The target is a Hedgehog/Intein (Hint) domain-containing protein from Acetobacter.

Target sequence: MNIRPGAEIRRGLFTDPYVAPDLFTLRPIVGRELRGELIHRGEPVAEIDGPEILSFHQMADYGWLFLTCGGLEEDFPIATLLSEKFSVLDGAPFPVLPPIGMPNDIWRSGDAAISARFPVMGEEFELQVSPKSTGLLRRSTQWIHIRRILA

Starting minibinder sequence: EERERRRERLEEQYRERLERVDDLQERAAGAEDEEEAEEIEAEADEAQDDLMDFGREFLRVYREA

Structure prediction before any mutation:
Amino acid sequence: MNIRPGAEIRRGLFTDPYVAPDLFTLRPIVGRELRGELIHRGEPVAEIDGPEILSFHQMADYGWLFLTCGGLEEDFPIATLLSEKFSVLDGAPFPVLPPIGMPNDIWRSGDAAISARFPVMGEEFELQVSPKSTGLLRRSTQWIHIRRILA
Amino acid sequence: EERERRRERLEEQYRERLERVDDLQERAAGAEDEEEAEEIEAEADEAQDDLMDFGREFLRVYREA
């Protein structure tokens, strides 16, 4: 059984409740169909993976998390974390194989955490944001950590 | 072609890592001894980190094709 801290399903809250649903939009990039230009308050601020926004979330004081996709049959969700100054801090795919599809529910599960459910196999994942040093052979900080939640 | 074969090899490697994490998580959930469960969960966490590292590289290559 999946356990969610004190919450029912929060359908319709793919973004934080006090954030305008159009605070961020993606504009297509001609010739780069798998990426999008992120627009904030009418201004381009970044280029991120995936031309379609599934959701976006404020992650504690780390910045903004974007879940995106490309809308293709072999597609999968991609997470991108941007700082408050819109610098890309990290990007990672959900640990799923195409063509598993897209999540049909996304909800906040913590100050710096969200969860997502995929209908195809009933699988749930939790994404947490925190700075984490990589192993001995890597020198970059990883911010995005996605784990499957066992039933 | 050569790019298609590289992509297929990467996809197999990604699948293998996904399956390893799934197996470890299931074994941890099925462990009767709490100490054994914690050891398997730690191994699952390491496998999860490896999966996420590989996923970032997989995403880079997958999008180029």
């Amino acid at each position: 059984m999946n356990i969610r801290p004190g919450a029912e399903i929060r359908r319709g809250l793919f973004t934080d409740p006090y954030v305008a649903p159009d605070l961020f939009t993606l504009r297509p990039i001609v010739g780069r169909e798998l990426r999008g230009e992120l627009i904030h308050r009418g201004e381009p601020v970044a280029e991120i993976d995936g031309p379609e926004i599934l959701s976006f979330h404020q992650m504690a004081d780390y910045g903004w998390l974007f879940l995106t996709c490309g809308g293709l049959e072999e597609d999968f969700p991609i997470a991108t974390l941007l700082s408050e100054k819109f610098s890309v801090l990290d990007g990672a795919p959900f640990p799923v194989l195409p063509p598993i599809g897209m999540p049909n529910d996304i909800w906040r599960s913590g100050d710096a955490a969200i969860s997502a459910r995929f209908p195809v196999m009933g699988e749930e994942f939790e994404l947490q944001v925190s700075p984490k040093s990589t192993g001995l052979l890597r020198r970059s900080t990883q911010w995005i950590h996605i784990r499957r939640i066992l039933a | 072609e050569e790019r298609e074969r590289r992509r297929e090899r990467l996809e197999e490697q990604y699948r293998e890592r996904l399956e390893r994490v799934d197996d470890l998580q299931e074994r941890a959930a099925g462990a009767e001894d709490e100490e054994e469960a914690e050891e398997i969960e730690a191994e699952a966490d390491e496998a999860q980190d490896d999966l996420m590292d590989f996923g970032r590289e997989f995403l880079r290559v997958y999008r180029e094709a």

All structures and binding changes described here are computed predictions, and none was checked by experiment.

## Round 1

In the starting binder, Tyr14 was changed to Leu, Leu18 to Ala and Glu26 to Leu. Predicted binding was essentially unchanged. Leu14 lacked the tyrosine's hydrogen bond to the backbone of target Phe94, and the small Ala18 kept target Leu97 but lost Pro95 and Val96. New hydrogen bonds from binder Gln25 and Gln48 to target Arg148 may have compensated. The starting design remained the parent sequence, the best so far and the basis for the next swaps.

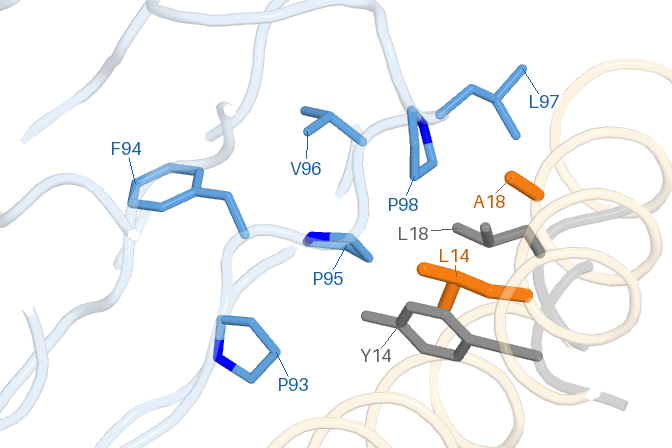
Tyr14 to Leu and Leu18 to Ala beside target Phe94 to Leu97, with old side chains gray, new ones orange and target residues blue. The close-ups each come from a single predicted structure, whose polar contacts are dashed; the text counts only contacts that most of the models share.

## Round 2

Glu11 to Lys, Tyr14 to Met and Asp45 to Ser together greatly improved predicted binding. Where the glutamate had only grazed target Leu97, Lys11 lay against it and formed a salt bridge with target Glu74. Met14 gave up the hydrogen bond to target Phe94 but covered Pro95 as well as Leu97, while Ser45 lost a salt bridge to target Arg147. Charge pairing and a flexible nonpolar contact plausibly outweighed the losses, though no swap was tested alone. This design became the parent sequence.

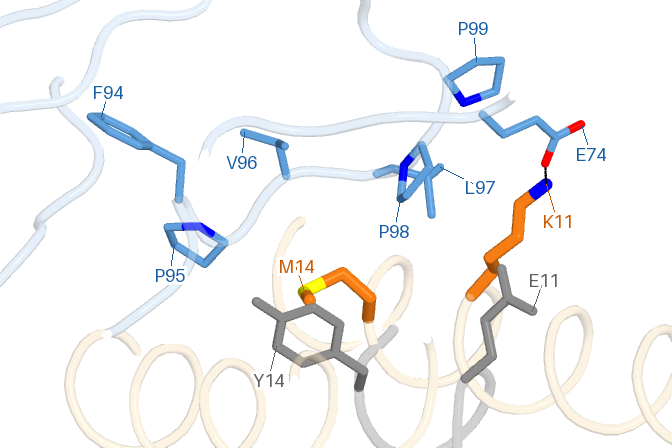
Tyr14 to Met and Glu11 to Lys near target Glu74, Pro95 and Leu97.

## Round 3

With Asp49 to Gln, Leu51 to Ile and Gly55 to Phe in the binder, predicted binding was sharply reduced. The complex could not be modelled reliably, leaving only the old contacts as clues. Binder Asp49 had paired with target Arg147, and Leu51 had rested on target Pro95. Gly55 had sat near target Pro93, where a phenyl ring may not fit.

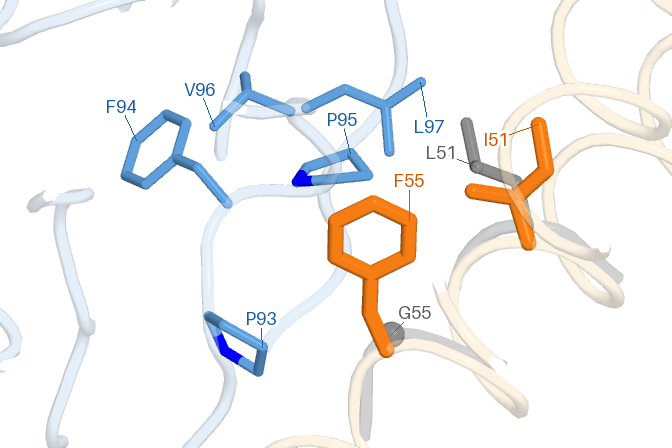
Gly55 to Phe and Leu51 to Ile beside target Pro93 and Pro95.

## Round 4

The swaps Arg7 to Met, Arg56 to Val and Phe58 to Leu greatly reduced predicted binding. No dependable placement emerged. In the parent sequence, Arg56 formed a salt bridge with target Asp90, hydrogen-bonded to the backbones of Gly91 and Ile144, and lay along Ala92 and Gln142. Valine has neither the reach nor the polar groups for this. The ring of binder Phe58, which had met target Phe76 and Pro98, was also gone.

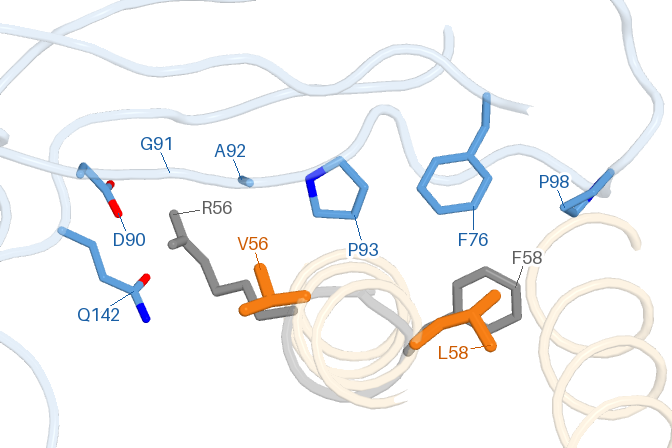
Arg56 to Val and Phe58 to Leu, laid onto the earlier pose, near target Phe76, Asp90 and Gly91.

## Round 5

Next came Lys11 to Phe, Val21 to Ile and Asp53 to Glu, and predicted binding was much reduced. Phe11 found target Phe76 and Pro98 but could not form the salt bridge with Glu74. Ile21 made less contact with target Arg148 than valine had, and Glu53 had no lasting partner. Binder Gln25 and Gln48 also lost their hydrogen bonds to that arginine's backbone. The new nonpolar contacts apparently did not repay the polar ones. The parent sequence was kept.

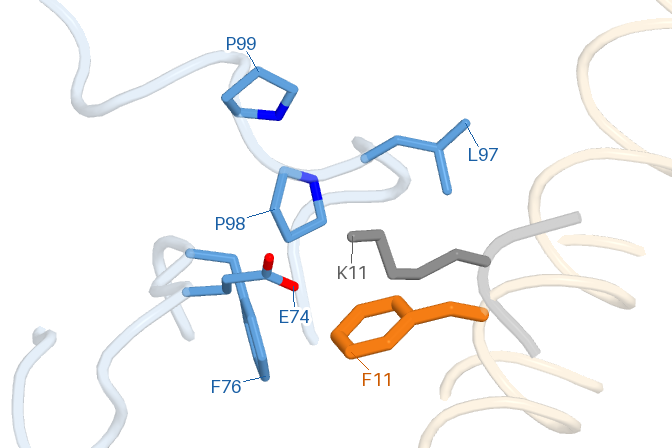
Lys11 to Phe near target Glu74, Phe76 and Pro98.

## Round 6

Changing Gln48 to Asn, Asp53 to Asn and Arg56 to Ala brought a large reduction in predicted binding. The binder's position became uncertain. Alanine could not supply the arginine's bonds around target Asp90, and Asn48, one carbon shorter than glutamine, may have fallen short of the backbone of target Arg148. Binder Asp53 had only brushed target Gln142, so it had less to lose.

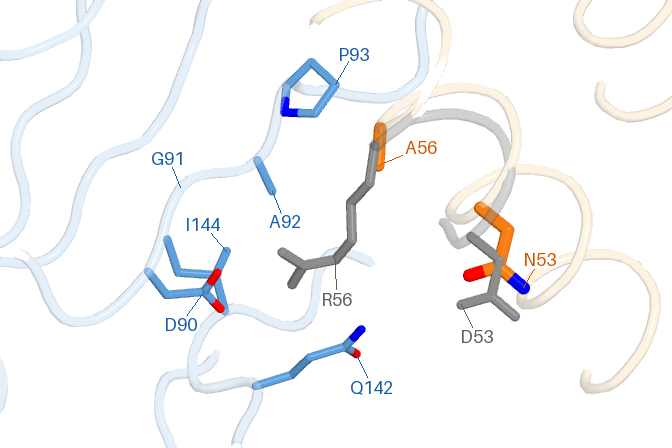
Arg56 to Ala and Asp53 to Asn, laid onto the earlier pose, near target Asp90, Gln142 and Ile144.

## Round 7

Predicted binding was reduced by Arg15 to Leu, Leu18 to Phe and Leu59 to Met. Leu15 lost the arginine's contact with target Leu97, while Phe18 left target Val96 for Ile100, Phe125 and Arg148. Met59 kept target Ile78 and Pro93 and reached Asp49, but lost Phe76 and Ala92. Leucine's shape may suit that nonpolar patch better, and it stayed in the parent sequence.

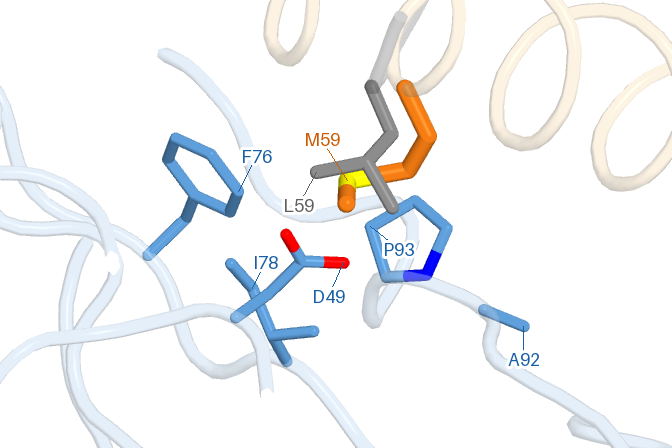
Leu59 to Met among target Phe76, Ile78, Ala92 and Pro93.

## Round 8

This round combined Leu18 to Phe, Glu26 to Asp and Arg56 to Leu. Predicted binding was strongly reduced. The binder shifted, and Leu56 lay against target Asp49, far from the arginine's former role at Asp90. Phe18 reached target Pro95, Phe125 and Arg148, but binder Met14 came away from target Pro95 and Leu97, and Asp26 had no steady contact. The shift suggests that Arg56 helped fix the binder's position.

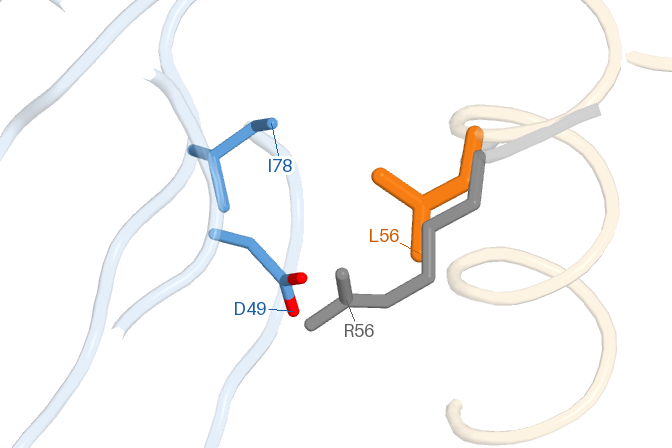
Arg56 to Leu near target Asp49 and Ile78, with the old binder laid onto the new pose.

## Round 9

Ser45 to Gln, Leu51 to Phe and Tyr62 to Trp left predicted binding greatly reduced. Gln45 made no lasting contact, and Phe51 met target Pro95 as leucine had. Trp62 kept target Leu72 and Phe76 and exchanged Pro98 for Leu34. On the other helix, binder Lys11 and Met14 both lost target Leu97, so the bulkier rings may have disturbed how the helices sat.

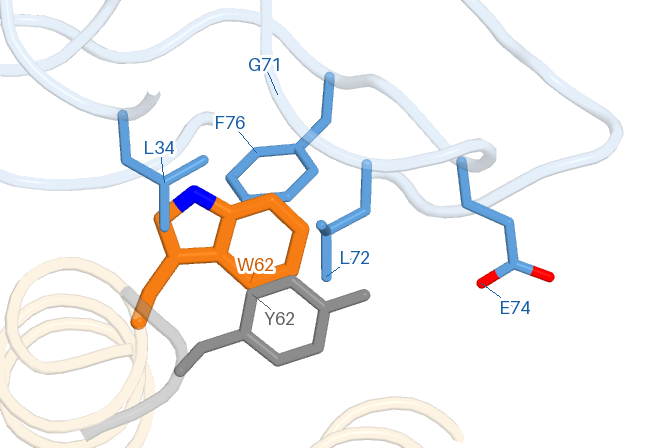
Tyr62 to Trp near target Leu34, Leu72 and Phe76, with the old binder laid onto the new pose.

## Round 10

After Arg15 to Gly, Phe58 to Ile and Arg63 to Thr, predicted binding was steeply reduced. Binder Arg63 had formed a salt bridge with target Asp49, hydrogen-bonded to the backbone of Leu34 and reached Phe76 and Ile78. The short, neutral threonine merely touched target Asp49. Ile58 lost target Phe76 and Pro98, and Gly15 hardly reached Leu97. Glycine may also have loosened the first helix.

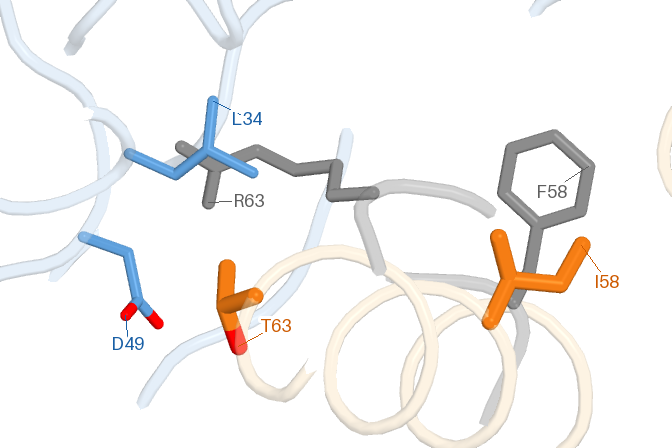
Arg63 to Thr and Phe58 to Ile near target Leu34 and Asp49, with the old binder laid onto the new pose.

## Round 11

The combination of Glu26 to Ala, Met52 to Phe and Phe58 to Tyr reduced predicted binding. Phe52 kept target Ile146 and added Ala92, Ile144 and His145, but left Pro95. Tyr58 held target Phe76 while losing Pro98, and Ala26 lost a faint contact with target Leu150. Covering the prolines may have mattered more than gaining neighbors. The parent sequence was still the round 2 design.

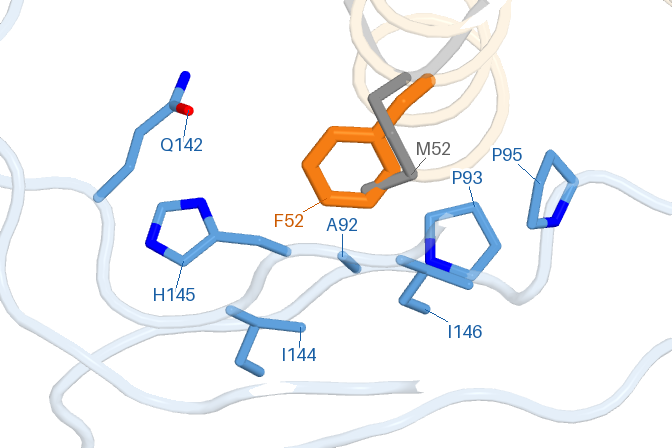
Met52 to Phe near target Pro95, Ile144 and Ile146.

## Round 12

Lys11 became Met, Leu18 became Tyr and Arg56 became Asn, and predicted binding was reduced by a wide margin. No trustworthy complex was obtained. The swaps removed the positive charges that had paired with target Glu74 and Asp90, a likely cause. Asparagine can donate hydrogen bonds, but it is neutral and much shorter than arginine.

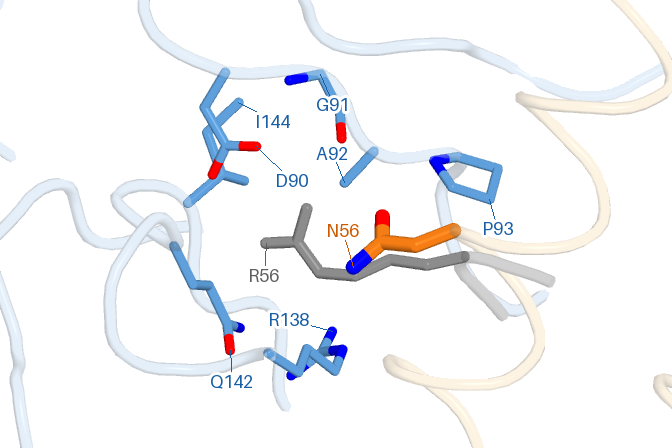
Arg56 to Asn near target Asp90, Gly91 and Ile144.

## Round 13

With Arg15 to Ala, Glu26 to His and Ala65 to Gln, predicted binding was improved. The His26 ring rested against target Leu150, which glutamate had only skimmed, and Gln65 reached target Leu34, where alanine had made no contact. Ala15 gave up target Leu97. Elsewhere, binder Gln25 gained a hydrogen bond to the side chain of target Arg148. Added contact at both ends of the interface may explain the gain. All three swaps were carried into the new parent sequence.

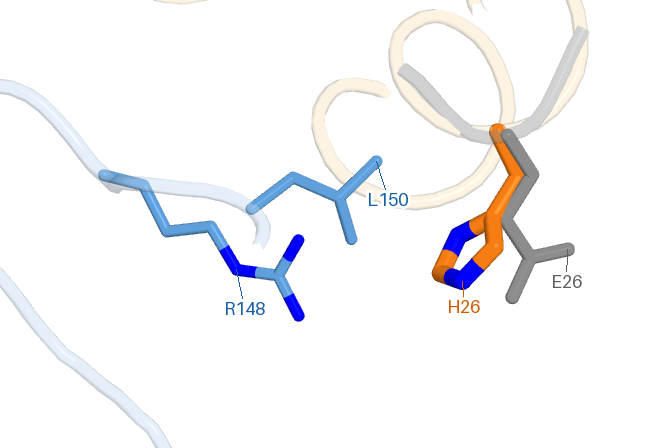
Glu26 to His beside target Arg148 and Leu150.

## Round 14

Ala28 to Val, Ala44 to Leu and Leu51 to Arg reduced predicted binding substantially. Binder positions 28 and 44 had no steady target contact before or after. Arg51 stayed against target Pro95 and even added a hydrogen bond to the backbone of Ile146, but binder Met14 lost target Pro95 and binder Leu18 lost target Phe125. A charged group may fit poorly here, although the contacts do not clearly account for so large a loss.

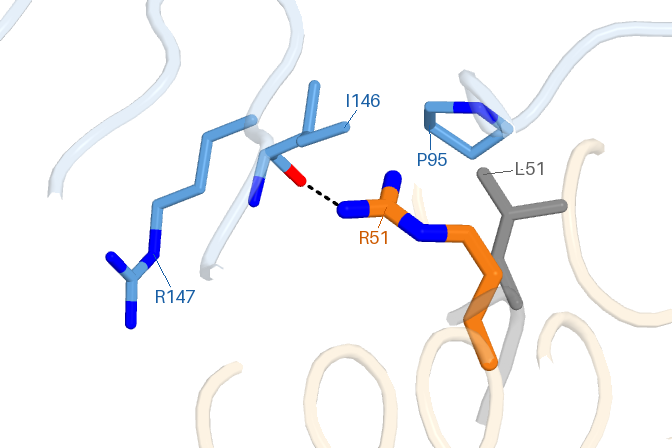
Leu51 to Arg near target Pro95, Ile146 and Arg147.

## Round 15

Predicted binding was reduced when Asp53 to Asn, Leu59 to Ile and Gln65 to His were introduced. Asn53, like aspartate, scarcely met target Gln142. Ile59 kept target Ile78 and Pro93 but traded Ala92 for Phe76, and His65 lost target Leu34. Methionine at binder position 59 had also lost target Ala92, which hints that leucine fills this site best.

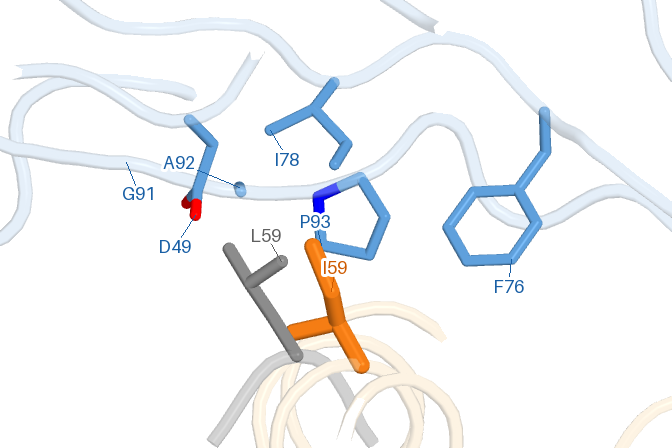
Leu59 to Ile among target Phe76, Ile78, Ala92 and Pro93.

## Round 16

Three swaps restored starting residues: His26 to Glu, Ser45 to Asp and Gln65 to Ala. Predicted binding was reduced. Asp45 regained its salt bridge with target Arg147, along with a backbone hydrogen bond, but Glu26 and Ala65 lost target Leu150 and Leu34. Binder Gln25 also lost its bond to the side chain of target Arg148. This supported the value of His26 and Gln65 without separating them, and the parent sequence kept both.

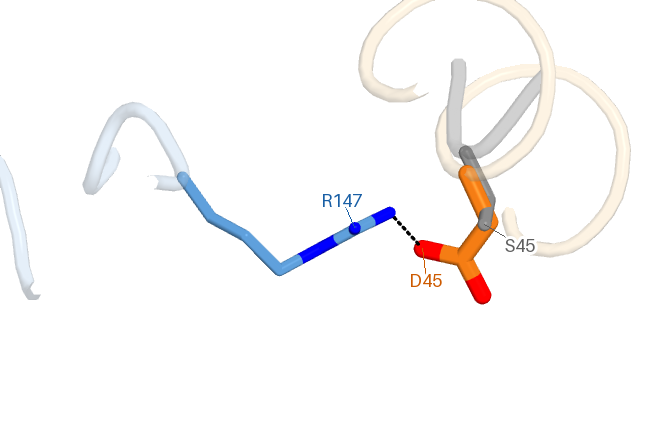
Ser45 to Asp beside target Arg147.

## Round 17

A large reduction in predicted binding followed Ala29 to Leu, Arg56 to Gln and Tyr62 to Phe. Leu29 gained firmer contact with target Leu150, but of the arginine's interactions Gln56 retained only the hydrogen bond to the backbone of target Gly91. Lacking a hydroxyl, Phe62 lost the bond to the backbone of target Gly70, and it also left Leu34 and Ile78. Similar-looking side chains thus missed the polar contacts that probably mattered.

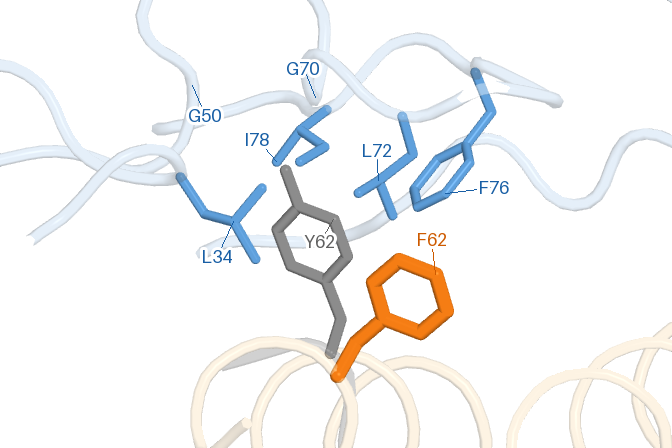
Tyr62 to Phe near target Gly70, Leu72 and Phe76.

## Round 18

Ala15 to Val, Asp22 to Pro and Tyr62 to Arg gave reduced predicted binding. Val15, like alanine, stayed clear of the target. Pro22 still touched target Arg148 but could not form the salt bridge, and proline tends to distort helices. Arg62 kept only target Leu34, losing Leu72, Phe76, Ile78 and the hydrogen bond to Gly70, so it seemed a poor replacement for the ring.

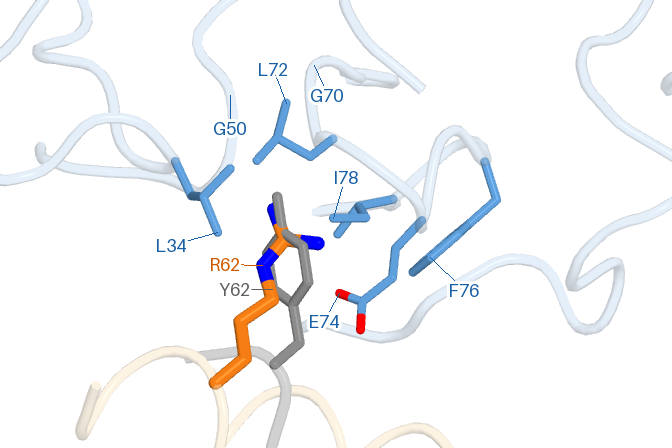
Tyr62 to Arg near target Leu34, Leu72, Phe76 and Ile78.

## The final design

The best design came from round 13. It carried Glu11 to Lys, Tyr14 to Met, Arg15 to Ala, Glu26 to His, Asp45 to Ser and Ala65 to Gln. Its predicted binding was greatly improved over the start, and its interface was modelled with confidence.

Final sequence: EERERRRERLKEQMAERLERVDDLQHRAAGAEDEEEAEEIEAEASEAQDDLMDFGREFLRVYREQ

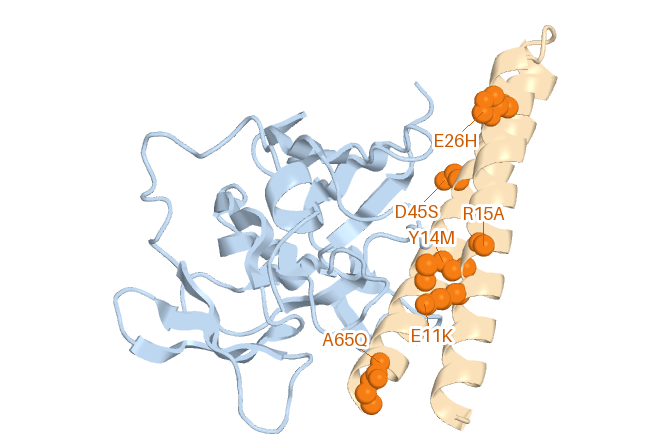
The final complex, with the target pale blue, the binder pale orange and the side chains that differ from the start as orange spheres.

## What the predictions favor

Because swaps came in groups, the preferences at single positions are inferences. The most consistent was for binder Arg56, whose long, charged side chain joined target Asp90 and nearby backbone groups. Every design with Val, Ala, Leu, Asn or Gln there had greatly reduced predicted binding. The predictions also favor binder Lys11 and Arg63 opposite target Glu74 and Asp49, and binder Asp22, Gln25 and Gln48 around target Arg148.

The nonpolar surface called for a close fit. Binder Met14, Leu51 and Met52 covered target Pro95, binder Leu59 sat on target Ile78, Ala92 and Pro93, and the rings of binder Phe58 and Tyr62 met target Phe76, with the tyrosine also bonding to the backbone of Gly70. At the edges, the predictions favor binder His26 and Gln65, which reached target Leu150 and Leu34.

The changes to avoid are removing those positive charges, replacing the rings at binder positions 58 and 62, adding bulk at 18, 51, 52 or 55, and putting proline or glycine into the first helix. An extra bond did not guarantee better predicted binding: the best design did without both the Tyr14 hydrogen bond and the Asp45 salt bridge of the starting binder.